# Refining a minibinder against a DUF1203 protein

The target was a DUF1203 domain-containing protein from Bacteroidota, and the sequence used may represent a single domain of it. Its binding site combined β-strands and neighbouring loops, with hydrophobic side chains lying among glutamines and accessible backbone groups.

Target sequence: MRKFKIVPLSKEYAAQIRSTGTDSFGYAVIEQIATGLGPCRVSLKPFKKGIDTRLLISHSPFDIENPYNQPGPVFINKEEVEEYTDIHRFPPEIKANKKSFPLTLIGYSKEQLMVYTQQVGNDDVDELIPNLFDLHPEIDYLHARNAQACCYICKIERVSAPAL

Starting minibinder, 89 residues: RKIFKMTAKELIDLVNEEPKKKKSPAVGALLNKLVIMYQYVDENGGEFSEETKFNFKQFAKKYEKAQKKYPFDPKITKVVEDLKKLFKI

Predicted complex (target, then binder):
Amino acid sequence: MRKFKIVPLSKEYAAQIRSTGTDSFGYAVIEQIATGLGPCRVSLKPFKKGIDTRLLISHSPFDIENPYNQPGPVFINKEEVEEYTDIHRFPPEIKANKKSFPLTLIGYSKEQLMVYTQQVGNDDVDELIPNLFDLHPEIDYLHARNAQACCYICKIERVSAPAL
Amino acid sequence: RKIFKMTAKELIDLVNEEPKKKKSPAVGALLNKLVIMYQYVDENGGEFSEETKFNFKQFAKKYEKAQKKYPFDPKITKVVEDLKKLFKI
Repeated sequence: MRKFKIVPLSKEYAAQIRSTGTDSFGYAVIEQIATGLGPCRVSLKPFKKGIDTRLLISHSPFDIENPYNQPGPVFINKEEVEEYTDIHRFPPEIKANKKSFPLTLIGYSKEQLMVYTQQVGNDDVDELIPNLFDLHPEIDYLHARNAQACCYICKIERVSAPAL
Repeated sequence: RKIFKMTAKELIDLVNEEPKKKKSPAVGALLNKLVIMYQYVDENGGEFSEETKFNFKQFAKKYEKAQKKYPFDPKITKVVEDLKKLFKI
């Protein structure tokens, strides 16, 4: 079975925002005690409500100019956290909480157009992702979003299959 | 049971034409959300959570502002109106 790669926001990207107090679009970050689970887009772990401090930032989830490219709100932990490192597995704390994190997968082509969308529902997202990449060659990469809130969570990239 | 005649794939094709007209990234982001919400409603029809209702109301406000500035394809407008009826807005 082909594997995939989870791409969180980088630790370095978040550190630069913390040091300047401004996001990559020049807006001041908004600091708050977490009132929801997030997740943090660096660690891909839920916030502890009432305990963790989070930063609201504007972030573009696309690497290049794309017709869908608009900065959207995402949260990062105010305190330094480790990047999500288990990149060949969907973040288990998000996957396990289908009530708070109902997931939609959105496929984008190399031409940066939306070409696919599917709710994860009761499926195993770790099995669904490689199946989608295999069945849909037009998908260059996926985004994971909350299916109800529509907010961006992470990018999901293909991993090259071994030559046969 | 399917609620809508138009498939999510057909809606994706329809909404992809709007960004090609260089209307704006903001329009593209709105239409991205429309596809997500459309599929959600079509697959989970019936009762909607308070969060889903709230998210649709916020979307609808932004859509109406964008529609006034950038008139969308009538088929897209029809989809939004059908969703408004389902959410009783």

All structures and changes in binding described here were computed predictions, and none was checked by experiment.

In the starting model, helix 1 of the binder lay against target residues Leu113 to Thr117 and the loop bearing Pro67 and Tyr68. Helix 2 met a broad target surface that included Gln70, Thr104, Ile106, Met114, Gln119 and the loop from Ala147 to Cys150. Each candidate was made by mutating the best binder so far, called the parent, and was compared with it.

## 1. Leucine in place of Tyr40

With leucine in place of Tyr40, the binder was predicted to bind the target less readily. The tyrosine, on helix 2, had rested against target Gln119, Ala147 and Gln148 and formed a hydrogen bond to Gln148. The mutant could not be placed on the target with confidence, perhaps because a smaller, branched side chain could not cover the surface that the flat ring had spanned. Tyr40 was retained.

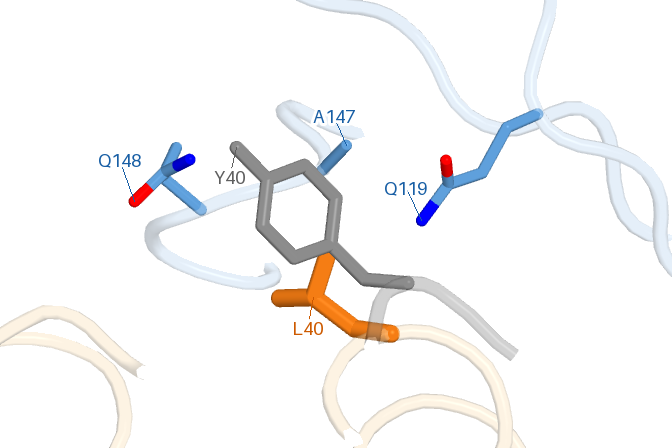
Leucine (orange) in place of binder Tyr40 (gray), with target Gln119, Ala147 and Gln148 in blue. Only one of the repeated predictions is pictured each time, with dashes for its possible hydrogen bonds; the text follows the consensus of the predictions, so the two can differ.

## 2. Arginine in place of Asn44

Arginine in place of Asn44 made for an essentially unchanged binder in the prediction. The asparagine, on helix 2, had hydrogen-bonded to target Gln119, whereas arginine found no lasting partner. That bond appeared dispensable, although a new contact between binder Ser49 and target Gln148 may have offset its loss. The parent was kept.

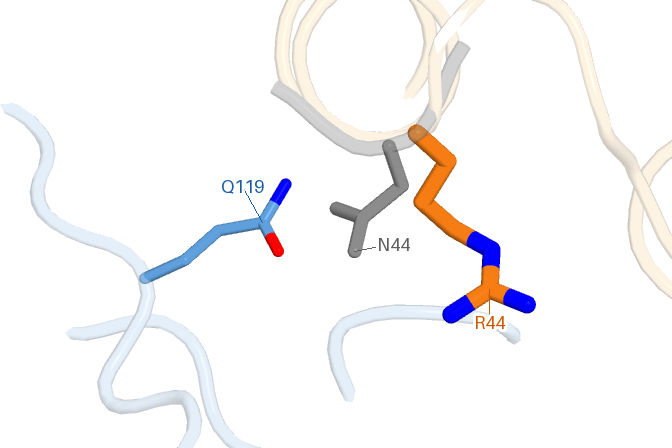
Arginine in place of binder Asn44, with target Gln119.

## 3. Glutamate in place of Ala26

The computed result for glutamate in place of Ala26 was an improvement. Both side chains, on helix 2, only grazed target Gln70, and binder Val35 lost its contact with target Thr117, so the contacts did not explain the gain. A charged residue may simply have suited the water-exposed rim of the interface. Glu26 was carried forward.

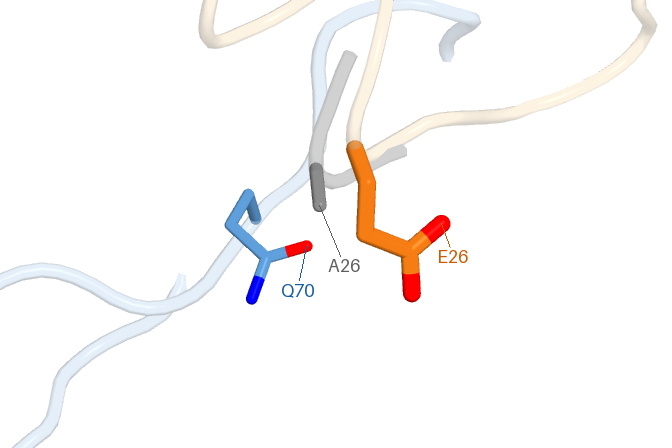
Glutamate in place of binder Ala26, with target Gln70.

## 4. Serine in place of Glu51

With serine in place of Glu51, modelled binding appeared diminished. The glutamate had reached from helix 3 to lie against target Gln148 and Ala149, and the mutant had no reliably defined binding position. Serine may have been too short to reach this loop, and it also favors helices less than glutamate does. The mutation was dropped.

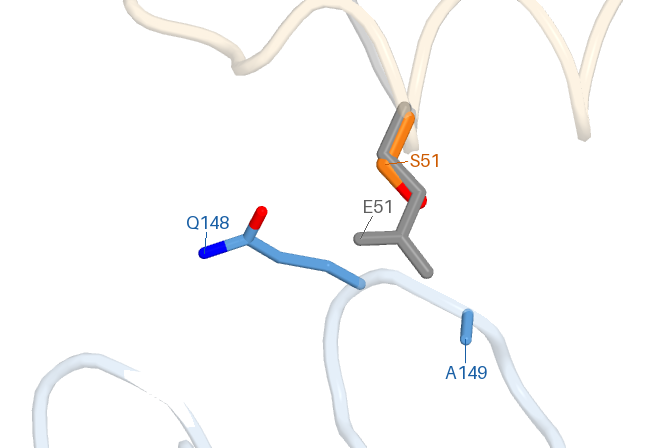
Serine in place of binder Glu51, laid onto the parent's pose, with target Gln148 and Ala149.

## 5. Leucine in place of Glu26

Given leucine in place of Glu26, the binder was expected to bind less readily. The glutamate had made only glancing contact with target Gln70, and the mutant's placement was too uncertain for its contacts to be read. One plausible inference was that a large nonpolar group fitted poorly beside a polar loop that offered it little burial. Glu26 stayed.

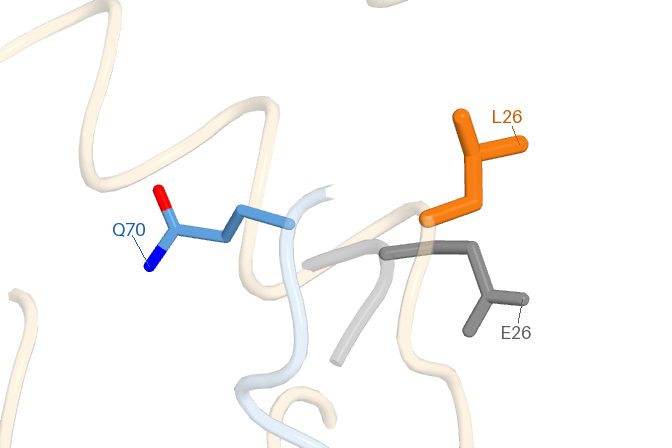
Leucine in place of binder Glu26, with target Gln70.

## 6. Leucine in place of Asn32

Leucine in place of Asn32 made for a better predicted binder. Both residues, on helix 2, sat against target Met114, but leucine offered a hydrocarbon surface of roughly similar size where there had been a polar amide, probably a better match for methionine. Binder Ile36 also gained contact with target Ala147, while helix 3 loosened its hold on target Ala149. Leu32 entered the parent.

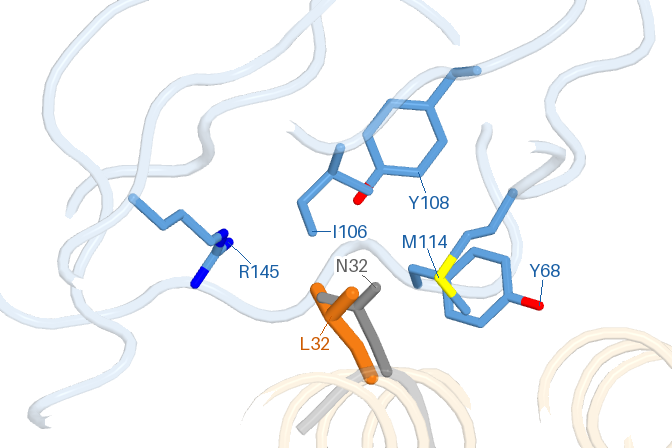
Leucine in place of binder Asn32, with target Tyr68, Ile106, Tyr108, Met114 and Arg145.

## 7. Glutamate in place of Ile12

The predicted result for glutamate in place of Ile12 was a severe setback. The isoleucine, on helix 1, had nestled against target Met114, Tyr116 and Thr117, and no convincing complex emerged for the mutant. Pressing a carboxylate onto this largely nonpolar patch would probably strip it of water without supplying an opposite charge. Ile12 was retained.

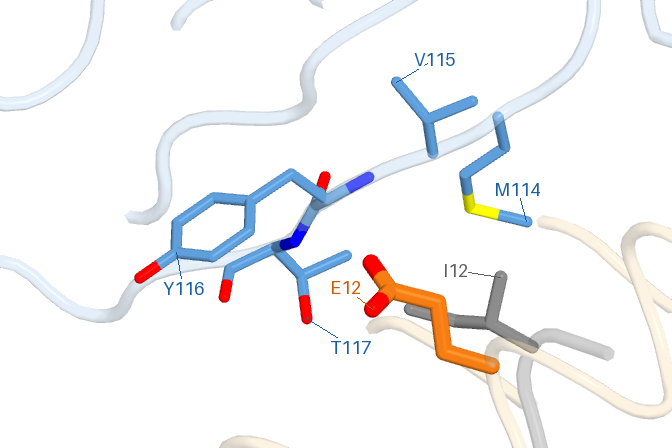
Glutamate in place of binder Ile12, laid onto the parent's pose, with target Met114, Val115, Tyr116 and Thr117.

## 8. Phenylalanine in place of Tyr40, aspartate in place of Glu51

With phenylalanine in place of Tyr40 and aspartate in place of Glu51, computed binding appeared unaffected. Phenylalanine gave up the hydrogen bond to target Gln148 but still covered Gln119, Ala147 and Gln148. Together with candidate 1, this suggested that the ring mattered more than its hydroxyl. At binder position 51, both acidic residues only brushed the target. Neither mutation was kept.

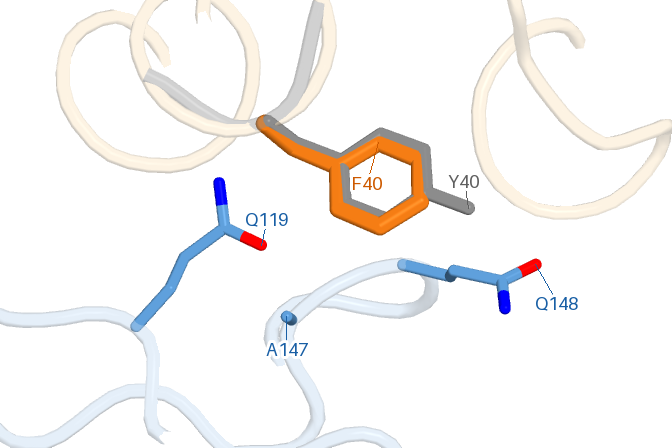
Phenylalanine in place of binder Tyr40, with target Gln119, Ala147 and Gln148.

## 9. Alanine in place of Pro19

Carrying alanine in place of Pro19, the binder was predicted to bind more readily. The proline, in helix 1, had touched target Pro67 and Tyr68. Alanine kept only the Tyr68 contact, but binder Val15 now joined it against that ring, while binder Ile12 slipped off target Thr117. Proline lacks the backbone NH used in helical hydrogen bonding, so its removal may have let the helix settle more comfortably. Ala19 was adopted.

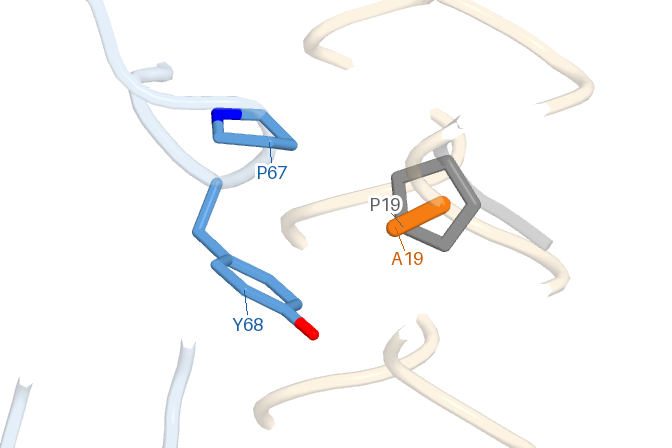
Alanine in place of binder Pro19, with target Pro67 and Tyr68.

## 10. Aspartate in place of Glu26

Aspartate in place of Glu26 made for a binder of about the same predicted strength. The shorter side chain formed a hydrogen bond to target Gln70, which glutamate had scarcely met, and binder Leu32 gained contact with target Tyr68. An exposed hydrogen bond often adds little because it replaces one to water, which may have been the case here. The parent kept Glu26.

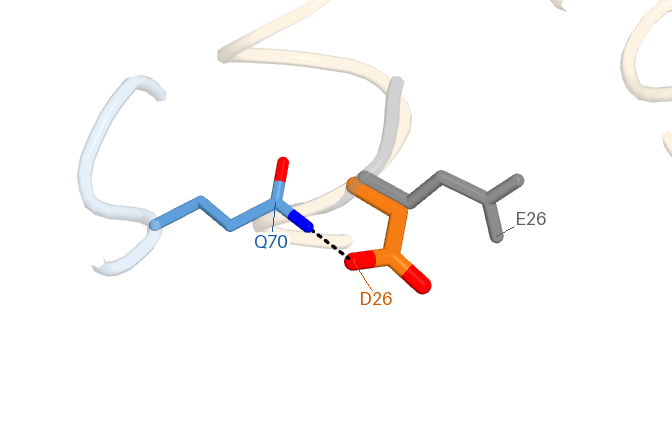
Aspartate in place of binder Glu26, with target Gln70.

## 11. Lysine in place of Pro25, serine in place of Asn55

Lysine in place of Pro25 and serine in place of Asn55 amounted to a predicted improvement. The proline, on helix 2, had touched target Gln70, whereas lysine lay along both Asn69 and Gln70 and formed a salt bridge with target Glu65. On helix 3, serine preserved the asparagine's hydrogen bond to the backbone of target Gln148. The lysine's reach and charge offered a possible explanation, but neither mutation was tested alone. Both were carried forward.

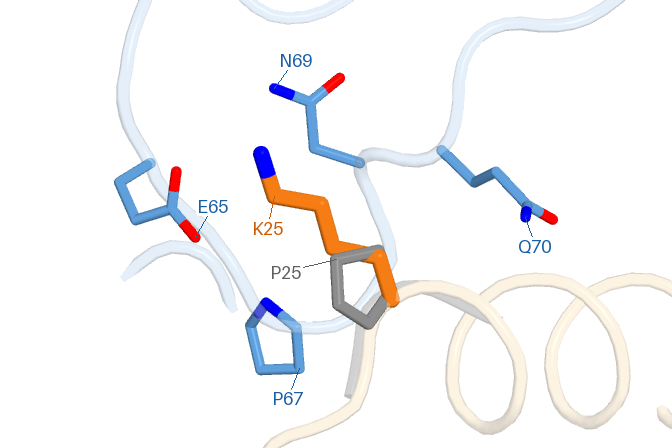
Lysine in place of binder Pro25, with target Glu65, Pro67, Asn69 and Gln70.

## 12. Glycine in place of Ala29, methionine in place of Glu51

With glycine in place of Ala29 and methionine in place of Glu51, modelled binding appeared enhanced. The alanine, on helix 2, had rested on target Gln70, while glycine only skimmed Tyr68 and Gln70. Methionine covered target Gln148 and Ala149, where the parent's glutamate had engaged just Gln148.

A long, uncharged side chain may have fitted that loop well, although its effect could not be separated from the glycine's. The gain came even though the salt bridge from binder Lys25 to target Glu65 was absent in this model. Both mutations were kept.

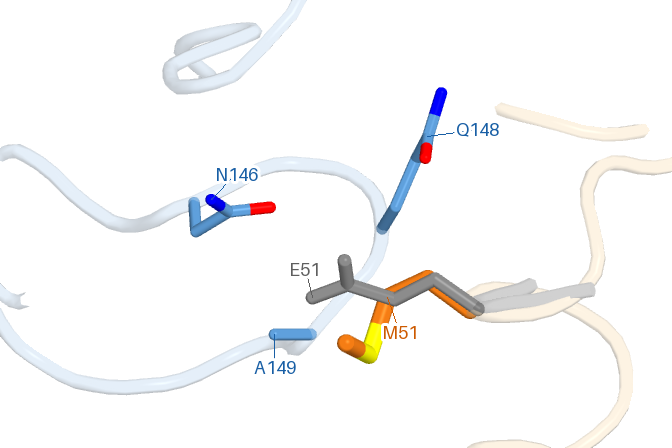
Methionine in place of binder Glu51, with target Asn146, Gln148 and Ala149.

## 13. Mutations at Thr7, Lys9, Asn16 and Ser49

With serine in place of Thr7, glutamine in place of Lys9, aspartate in place of Asn16 and threonine in place of Ser49, the binder was expected to bind more readily. Loop position 7 had no persistent target contact before or after. On helix 1, Gln9 formed a hydrogen bond to the backbone of target Val115, where lysine had found no partner. Asp16 kept the asparagine's hydrogen bonds to target Tyr68 and the Met114 backbone, and extended its packing from Leu113 to Met114.

In a binder loop, Thr49 preserved the serine's hydrogen bond to target Gln148 and also leaned against that residue. Several small gains in fit may have added up, but no single mutation could be credited. All four passed into the parent.

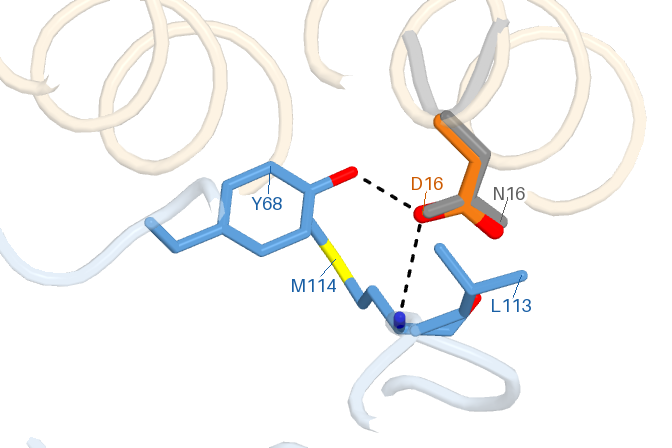
Aspartate in place of binder Asn16, with target Tyr68, Leu113 and Met114.

## 14. Threonine in place of Ile12, aspartate in place of Leu32

Threonine in place of Ile12 and aspartate in place of Leu32 made for a far worse predicted binder. The isoleucine had covered target Met114 to Thr117, and the leucine had met target Tyr68, Ile106 and Met114. The mutant could not be positioned reliably. Both mutations put smaller, polar groups near target Met114 and probably disrupted the hydrophobic centre of the interface, although their separate costs were unknown. Both were discarded.

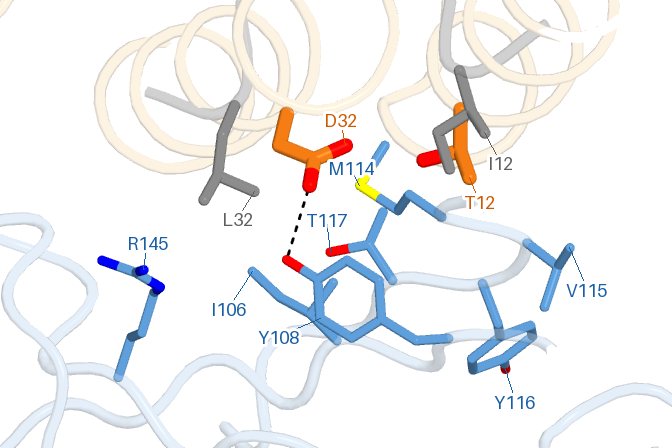
Aspartate in place of binder Leu32 and threonine in place of binder Ile12, with target Ile106, Tyr108, Met114 to Thr117 and Arg145.

## 15. Isoleucine in place of Leu32

The computed result for isoleucine in place of Leu32 was a neutral change. Isoleucine stayed against target Tyr68 and Met114 while exchanging Ile106 for Phe62 and Arg145. Binder Ile36 also gained target Arg145 and lost Thr104. Hydrophobic character therefore seemed more important at position 32 than the exact branching. Leu32 remained.

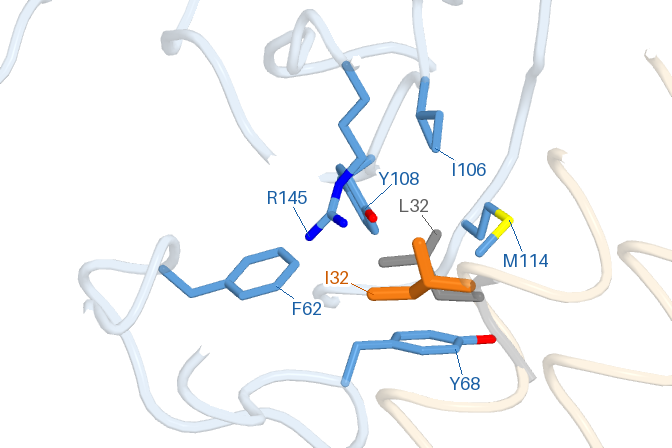
Isoleucine in place of binder Leu32, with target Phe62, Tyr68, Ile106, Tyr108, Met114 and Arg145.

## 16. Arginine in place of Asp16, valine in place of Lys20

With arginine in place of Asp16 and valine in place of Lys20, predicted binding appeared unaffected. Arginine lost the hydrogen bonds to target Tyr68 but kept the contact with Leu113 and the bond to the Met114 backbone. Further along helix 1, valine hardly reached target Leu113, on which the lysine had rested. New contacts from binder Val15, Val35 and Ile36 may have compensated for these losses. The parent was unchanged.

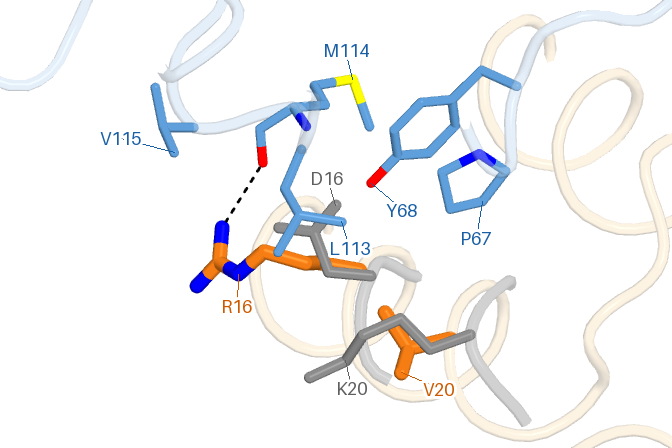
Arginine in place of binder Asp16 and valine in place of binder Lys20, with target Pro67, Tyr68, Leu113, Met114 and Val115.

## 17. Tyrosine in place of Ile36

Bearing tyrosine in place of Ile36, the binder was predicted to bind far less readily. The isoleucine, on helix 2, had fitted among target Thr104, Ile106, Ala147 and Cys150, and the mutant yielded no dependable model of the complex. The likely cause was crowding, since a rigid ring tipped with a hydroxyl needs considerably more room than isoleucine. Ile36 was retained.

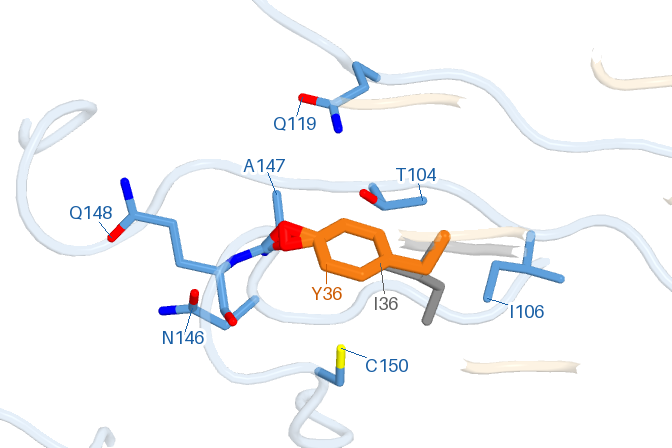
Tyrosine in place of binder Ile36, with target Thr104, Ile106, Gln119, Asn146 to Gln148 and Cys150.

## 18. Lysine in place of Asp16

Lysine in place of Asp16 made for a worse binder in the prediction. Lysine still touched target Leu113 but lost the hydrogen bonds to Tyr68 and the Met114 backbone, and the backbone of binder Gln39 lost its bond to target Gln119. Asparagine, aspartate and arginine had all maintained the Met114 bond, so its loss seemed a better explanation than positive charge alone. Asp16 stayed.

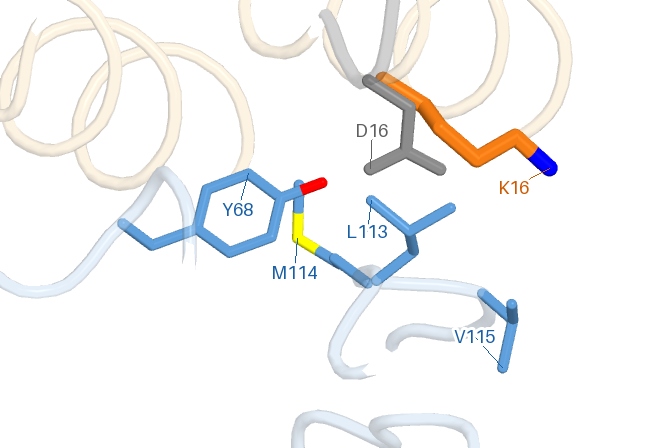
Lysine in place of binder Asp16, with target Tyr68, Leu113, Met114 and Val115.

## The resulting design and the target's preferences

Candidate 13 was the best design overall and was predicted to bind far better than the starting minibinder, with a confidently modelled interface. It differed from the start by Ser7, Gln9, Asp16, Ala19, Lys25, Glu26, Gly29, Leu32, Thr49, Met51 and Ser55.

Final sequence: RKIFKMSAQELIDLVDEEAKKKKSKEVGGLLLKLVIMYQYVDENGGEFTEMTKFSFKQFAKKYEKAQKKYPFDPKITKVVEDLKKLFKI

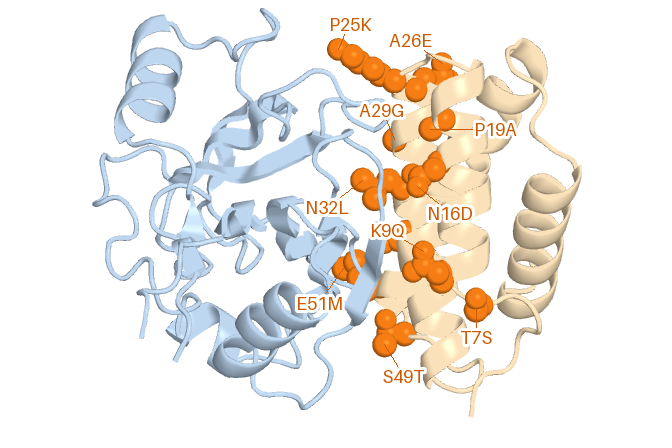
The whole final complex, with the target in pale blue, the binder in pale orange and the side chains that differ from the start as orange spheres.

The predictions favored a compact hydrophobic centre, with isoleucine at binder position 12 against target Met114 to Thr117, leucine or isoleucine at 32 against target Met114, and isoleucine at 36 beside target Ile106 and Cys150. Next to it they favored an aromatic ring at binder position 40, and at 16 a side chain able to hydrogen-bond to the target's Met114 backbone. Binder Gln39 bonded to target Thr117 and Gln119 but was never varied.

At the binder's rim, the predictions preferred alanine to proline at 19 and an acidic residue at 26. Gln9, Lys25, Thr49 and Met51 all extended the binder's contact with the target, but were supported only in combination with other mutations. The changes to avoid were a carboxylate at 12, polar residues at 12 and 32 together, a bulky ring at 36, leucine at 26 or 40, serine at 51 and lysine at 16.